# Fitting a nanobody to an archaeal phosphatase domain

How can a binder hold a surface where greasy side chains lie among charges of both signs? The target, an archaeal phosphotyrosine protein phosphatase I domain-containing protein, poses this problem at a site built largely from loops. Its tyrosine and aliphatic groups offer packing, while its arginines, lysines and acids are costly to bury without partners.

Target sequence: MKILFVCKGNMFRSQLAEYFFNKSAKKHRAESAGINARYAGIRLSRLYHIESGRAKDAEKFIAELDKEMLEKVPKQLTPEMIDASDKVVVLLESEKEMPDYLKNSPKLIFWKMIDGIKEDGSTRPYGELCRIREQIKEKVEKLVKSIS

Starting nanobody: QVQLVESGGGSVQAGGSLRLSCAASGQTDSILVMGWFRQAPGKEREGVAALVTENGITYYADSVKGRFTVSLDNAKNTVYLQMNSLKPEDTALYYCAAREEISYNELVEEDYDYWGQGTQVTVSA

Computed backbone of the complex, before any changes:
């Protein structure tokens, strides 16, 4: 089974979901994409590297989990990705953010999820990032069990 | 540190075209986004166009969509603003700006780290 995790930018929520899924699901695979991947193709290490930057806590947080994730890149969601997937799991703060082409998909699963990255590019405090991580991990683990 | 130098401003009749250039120098590898802003007399500075340097994705203010094009010459570290079908309301001081950090809005001046001196564009009726 192939799972597609989707969030807004593909820099945080869907990257974490992909990571946890692929660590636990040996007979299934996941990819991730963003509804609007502003920085598509640019490594997370480049996007989060700024020492005095607004995203500093996200870099530390990701590196502590697995520094190989910093080599991942955001990807722009395409119709081909949806067609190639068995399930599309959308992680957004509200269903109102979801484009119409996803709302009507029979493959859709919606997970209400706060973004670790705010609109101005700053990160939420480290403790909130950890809480978001644990929420995503728990939902992914339940998903993996449901499709084993 | 990054320095930005704009050029290409001038006077043109309505319906004409101009191409602005912004040459970046210094630690330019740190730049994630380059943008163009403008300030008309008596108005606040507003975002016009922006480009993410590594992937080429562009953003435009609604007032310039279809008329203006932002582009980048990586070899020269120079961003361009091609302005076509110019109108008197495009008259402004145009600024080049650069940003090192992510944001979900490319046209918000508060997120930009480096600024040029500006170049004047005057469009006569």
């Amino acid at each position: 089974m192939k799972i597609l995790f989707v969030c807004k930018g593909n820099m945080f929520r869907s990257q974490l979901a992909e990571y946890f899924f692929n660590k636990s699901a040996k007979k299934h695979r996941a990819e991730s994409a963003g509804i609007n991947a502003r920085y598509a193709g640019i490594r997370l290490s480049r996007l989060y590297h700024i020492e005095s930057g607004r995203a500093k806590d996200a870099e530390k947080f990701i590196a502590e989990l697995d520094k190989e994730m910093l080599e991942k890149v955001p990807k722009q969601l395409t119709p081909e990705m949806i067609d190639a997937s068995d399930k599309v799991v959308v992680l957004l703060e509200s269903e109102k953010e979801m484009p119409d082409y996803l709302k009507n998909s029979p493959k859709l699963i919606f997970w209400k999820m706060i973004d670790g990255i705010k609109e101005d590019g700053s990160t939420r405090p480290y403790g909130e990032l950890c809480r978001i991580r644990e929420q995503i991990k728990e939902k992914v683990e339940k998903l993996v069990k449901s499709i084993s | 540190q990054v320095q930005l130098v704009e050029s290409g401003g001038g006077s043109v009749q309505a319906g004409g075209s101009l191409r602005l250039s912004c040459a970046a120098s210094g630690q330019t590898d740190s730049i994630l986004v380059m943008g163009w802003f403008r300030q008309a007399p008596g108005k606040e500075r507003e975002g016009v166009a922006a480009l993410v340097t590594e992937n080429g994705i562009t953003y435009y203010a609604d007032s310039v969509k279809g008329r203006f094009t932002v582009s980048l010459d990586n070899a020269k570290n120079t961003v361009y603003l091609q302005m076509n079908s110019l109108k008197p309301e495009d008259t402004a001081l145009y600024y080049c700006a650069a940003r090192e950090e992510i944001s979900y809005n490319e046209l918000v001046e508060e997120d930009y780290d480096y600024w040029g001196q500006g170049t004047q564009v005057t469009v006569s009726a």

Every structure and outcome here comes from prediction, not laboratory measurement. Numbering runs sequentially along each chain, without an antibody scheme. Each variant is built on and compared with the baseline, the best design so far.

## V52W and I102Y

This variant is predicted to bind far less tightly than the starting baseline. In the binder, CDR2's Val52 packs against the target's Tyr39, while CDR3's Ile102 nestles among the target's Met11, Tyr39, Leu47, Ala55, Ile117 and Gly121. With aromatics at both positions, no reliable pose emerges. Crowding is plausible, but either change could be responsible.

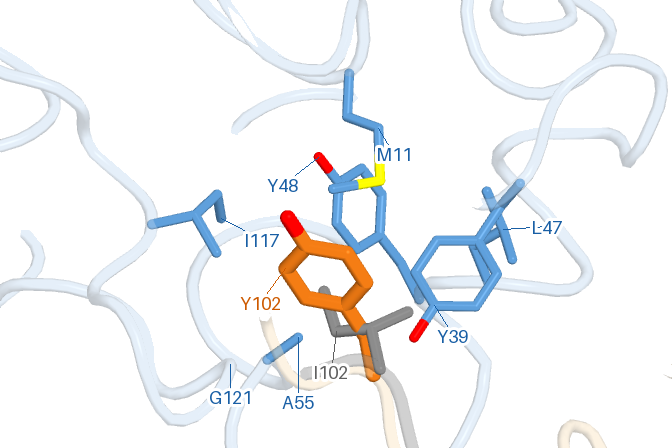
I102Y, overlaid on the earlier pose near target Met11, Tyr39 and Ile117, with the old side chain gray, the new orange and target residues blue. Here and below, any dashes link polar atoms that lie close in one sampled model; some don't hold up in repeat predictions, and the text doesn't count them.

## Y59T and Y104S

Together these changes improve predicted binding and become the baseline. In CDR2, Thr59 only grazes the target's Arg38, against which Tyr59 packed, and binder Ile57 takes up packing there. In CDR3, Ser104 gives up the tyrosine's contacts with the target's Lys8, Asp115, Ile117 and Lys118, but hydrogen-bonds to both backbone and side chain of its Glu119.

Binder Glu100 also gains a salt bridge to the target's Arg54, while binder Glu101 ends up near the target's Glu59. Smaller residues may let the loops settle better, though neither change can be credited alone.

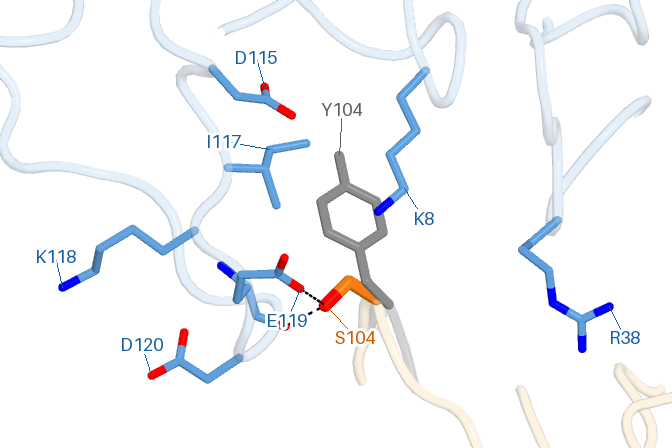
Y104S near target Lys8, Asp115 and Glu119.

## T58L and S103R

The short version for this pair: likely worse binding. Binder position 58, in CDR2, makes no lasting contact with either side chain. In CDR3, Arg103 keeps the serine's backbone hydrogen bond to the target's Tyr39, but neighboring Ser104 stops packing on the target's Glu119. The long arginine may disturb the loop, although Leu58 could contribute.

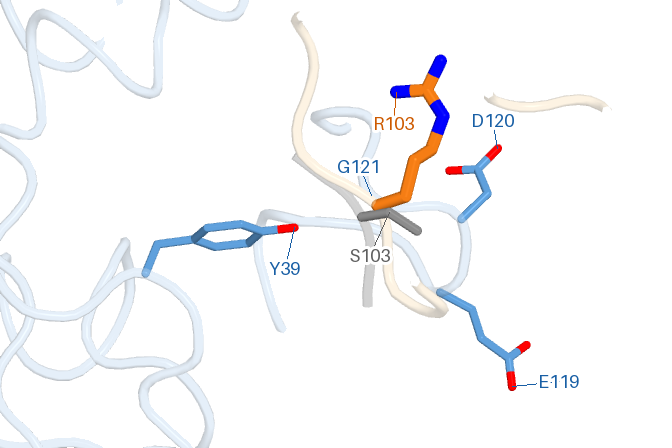
S103R near target Tyr39 and Glu119.

## E54G and E101D

This variant is modelled to bind about as tightly as the baseline, which stays. In CDR2, Gly54 loses the glutamate's salt bridge to the target's Arg46 and most contact with its Ile42. In CDR3, Asp101 trades an unfavorable neighbor, the target's Glu59, for a salt bridge with its Arg54. Loss and gain may cancel, or both may be minor.

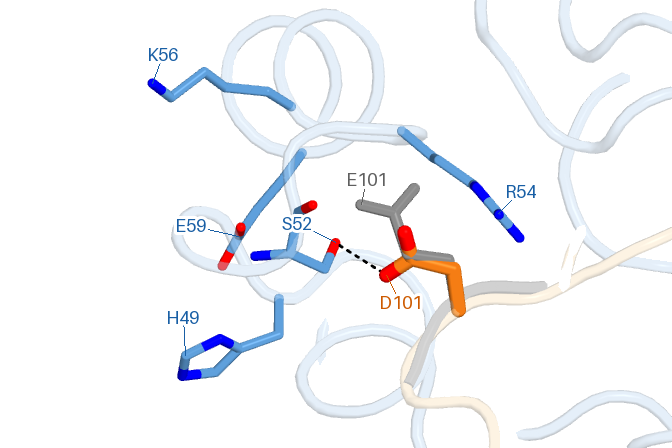
E101D near target Arg54, Lys56 and Glu59.

## N55L and N105Y

These changes sharply weaken predicted binding, leaving the pose uncertain. CDR2's Asn55 hydrogen-bonds to the target backbone at Arg38 and Ala40, which a leucine side chain cannot do. CDR3's Asn105 has no stable contact to lose, so position 55 is the likelier, but unproven, cause.

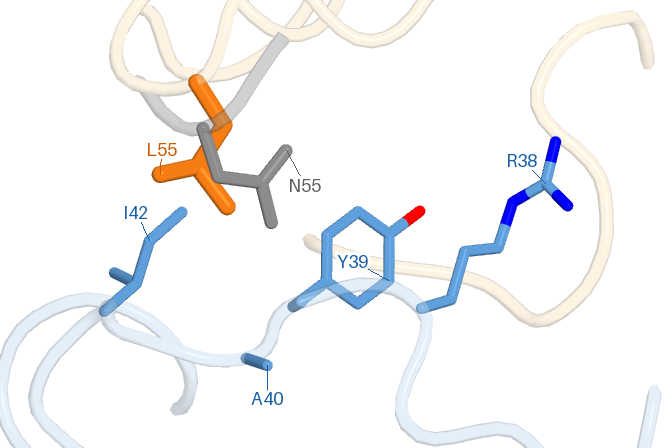
N55L near target Arg38 and Ala40.

## I102N

In short, expect much worse binding. The binder's Ile102 packs against the target's Met11, Tyr39, Leu47, Ile117 and Gly121, whereas asparagine keeps only Tyr39. A polar amide is a poor match for this greasy pocket, and because the change comes alone, it points directly to the isoleucine's importance.

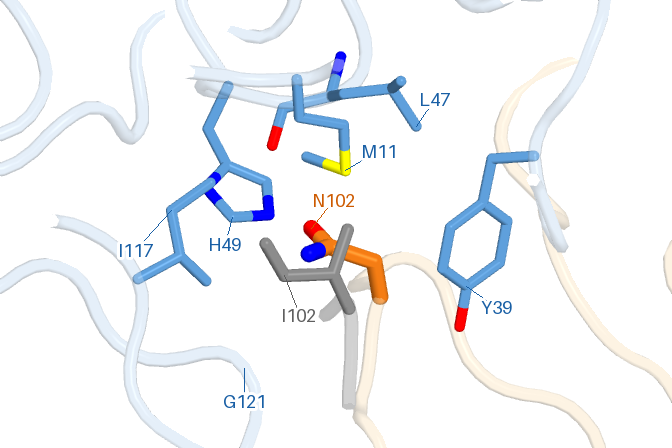
I102N among target Met11, Tyr39, Leu47 and Ile117.

## V33L

The Leu33 variant is predicted to bind far less tightly than the baseline. CDR1's Val33 only brushes the target's Tyr39, and leucine makes no persistent contact. The losses appear in CDR3: Ile102 leaves the target's Ile117 and Gly121, and Ser104 stops packing on its Glu119. Valine may therefore help support that loop.

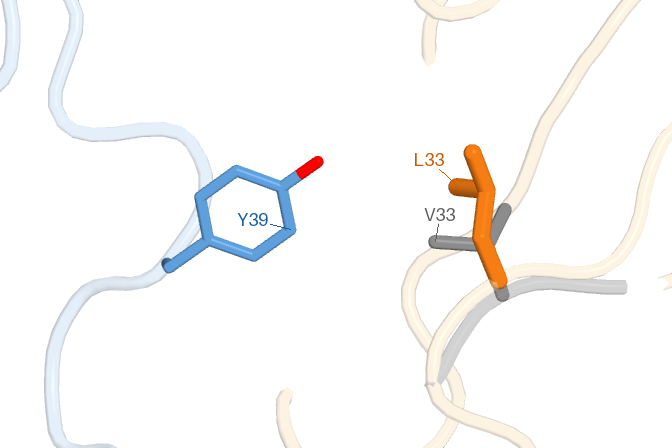
V33L beside target Tyr39.

## R99Y

R99Y weakens predicted binding. In CDR3, Arg99 makes only glancing contact with the target's Tyr39, while the new tyrosine hydrogen-bonds to it. Binder Ile102 loses touch with the target's Gly121, but these small shifts do not clearly explain the result. An added hydrogen bond is no guarantee of improvement.

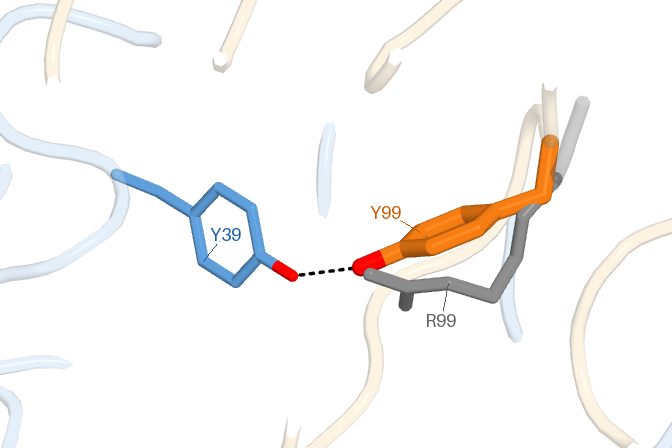
R99Y beside target Tyr39.

## S103Y

The forecast for S103Y is much worse binding. The binder's backbone hydrogen bond to the target's Tyr39 survives, but Ile102 pulls away from the target's Ile117 and Gly121. Binder Leu32 also shifts from the target's Tyr39 to its Arg46. As suspected with arginine, bulk here seems to unseat nearby contacts.

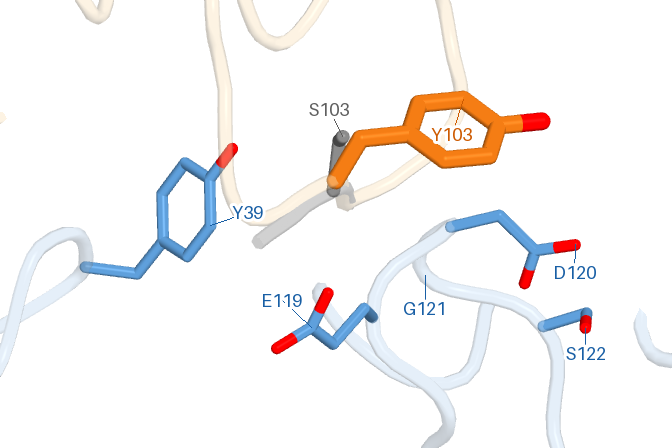
S103Y near target Tyr39, Glu119 and Gly121.

## E54G and S103G

This variant is computed to bind about as tightly as the baseline and is not kept. Gly54 again gives up the salt bridge to the target's Arg46, suggesting that it is dispensable. Gly103 moves its backbone hydrogen bond from the target's Tyr39 to Arg38, while binder Ser104 shifts its packing from the target's Glu119 to Asp120. A very small residue appears tolerable at 103.

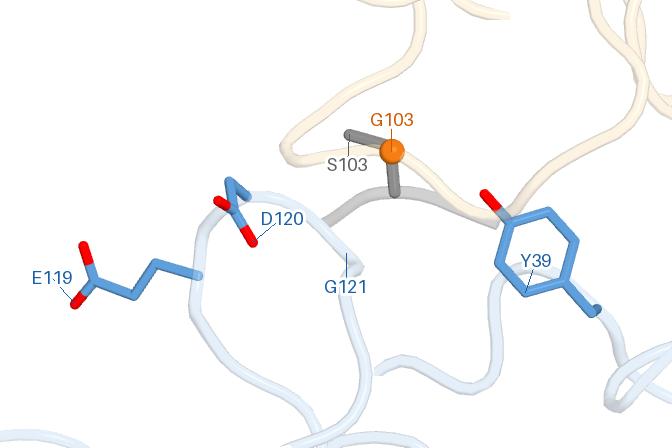
S103G near target Tyr39, Glu119 and Asp120.

## S30D

S30D has essentially no effect on predicted binding, so serine stays. CDR1's Ser30 skims the target's Arg46 and Arg54, whereas aspartate packs against Arg54 and forms a salt bridge. That pairing may only just repay the cost of stripping water from both charges.

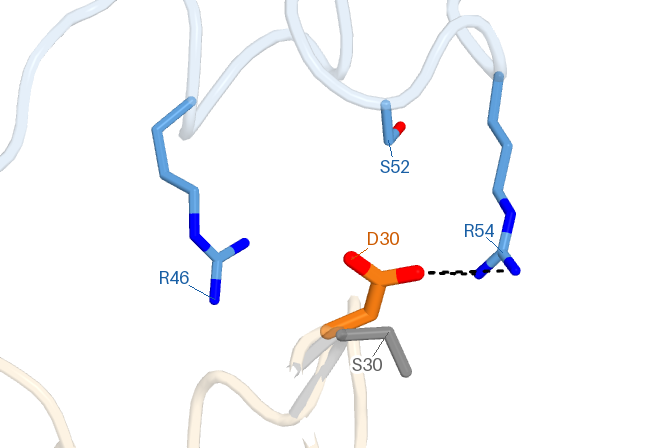
S30D near target Arg46 and Arg54.

## N55E and T59D

The short version for this CDR2 pair: likely far worse binding. No dependable pose is found. Acids might seem suited to the target's Arg38, which Thr59 grazes, but glutamate cannot donate hydrogen bonds to backbone carbonyls as Asn55 can. This again implicates position 55, without isolating it.

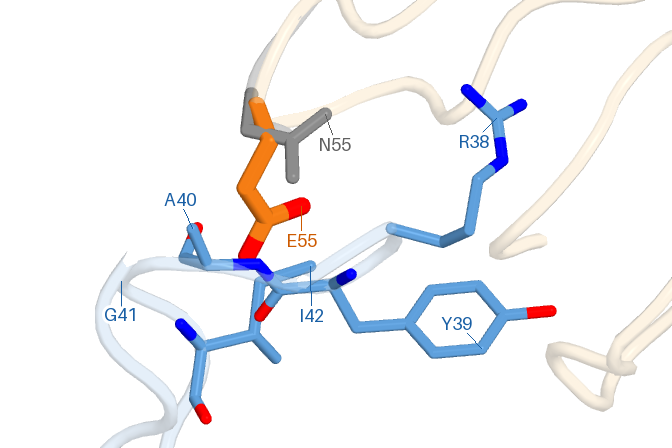
N55E, overlaid on the earlier pose near target Arg38 and Ala40.

## E101R

The Arg101 variant is predicted to bind more tightly and becomes the baseline. The binder's Glu101 sits near a like charge, the target's Glu59, and arginine turns that repulsion into a salt bridge. It also packs on the target's His49 and Lys56 and hydrogen-bonds to the backbone of its Arg54. These gains, which the shorter aspartate did not make, apparently outweigh Lys56's nearby positive charge and binder Ile102's lost contact with the target's Gly121.

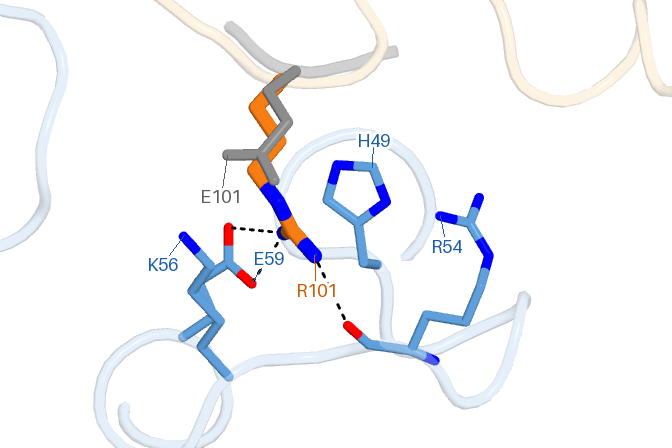
E101R among target His49, Arg54, Lys56 and Glu59.

## V33L with Arg101 in place

On this baseline, V33L weakens predicted binding. Leucine now packs on the target's Tyr39, which valine only brushes. However, binder Ser103 and Ser104 lose their backbone hydrogen bonds to the target's Arg38, and binder Asp111 approaches the target's like-charged Asp120. Once more, the larger side chain seems to displace CDR3.

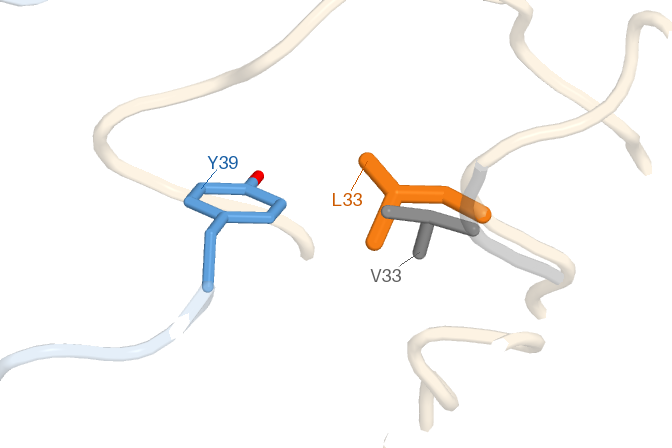
V33L beside target Tyr39.

## L32Y

In brief, L32Y likely binds much worse. CDR1's Leu32 packs against the target's Tyr39 and Leu47, and with tyrosine the complex has no convincing pose. The rigid ring and its hydroxyl may not fit this hydrophobic patch.

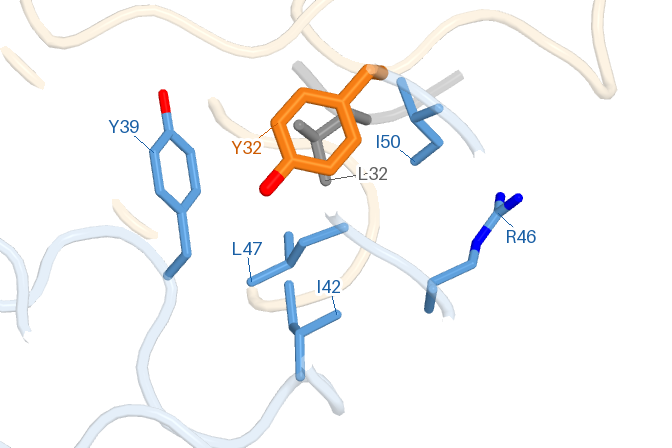
L32Y near target Tyr39 and Leu47.

## S103D and S104T

This variant is predicted to bind far less tightly than the baseline. Asp103 keeps its backbone hydrogen bond to the target's Arg38 but loses the one to Tyr39, as binder Glu106 also loses its bond to that tyrosine. Thr104 retains the serine's hydrogen bonds but stops packing on the target's Glu119. Added charge near the target's acidic loop, threonine's branching, or both could be responsible.

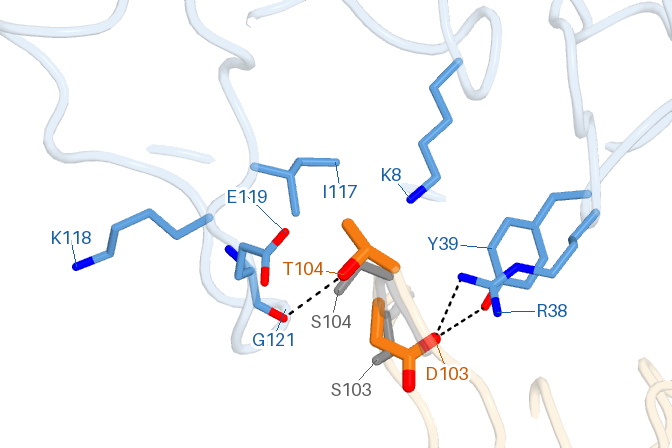
S103D and S104T near target Arg38, Tyr39 and Glu119.

## What this target wants

The best design carries Y59T, Y104S and E101R. It has a confidently modelled interface and is predicted to bind far better than the starting nanobody.

Final nanobody: QVQLVESGGGSVQAGGSLRLSCAASGQTDSILVMGWFRQAPGKEREGVAALVTENGITTYADSVKGRFTVSLDNAKNTVYLQMNSLKPEDTALYYCAARERISSNELVEEDYDYWGQGTQVTVSA

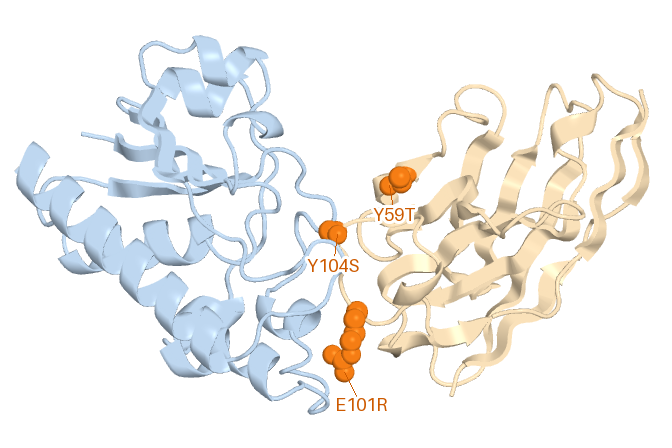
The final complex, with the target pale blue, the binder pale orange and side chains that differ from the start as orange spheres.

The predictions favor a compact hydrophobic center around the target's Tyr39 and Leu47, supplied by binder Leu32, Val52 and Ile102, with Val33 in support. Around it, they favor polar groups with specific partners: binder Asn55 against the target backbone, Arg101 reaching the target's Glu59, and Glu100 and Glu106 pairing with its Arg54 and Arg38. Binder position 103 does best small and uncharged, and Ser104, introduced alongside Thr59, suits the target's Glu119.

They disfavor extra bulk at binder positions 32, 33 and 103, an amide at 102, tyrosine at 99 and, less certainly, replacing Asn55. Salt bridges from positions 30 and 54 appear optional, and a new contact seems to help only when CDR3 stays seated.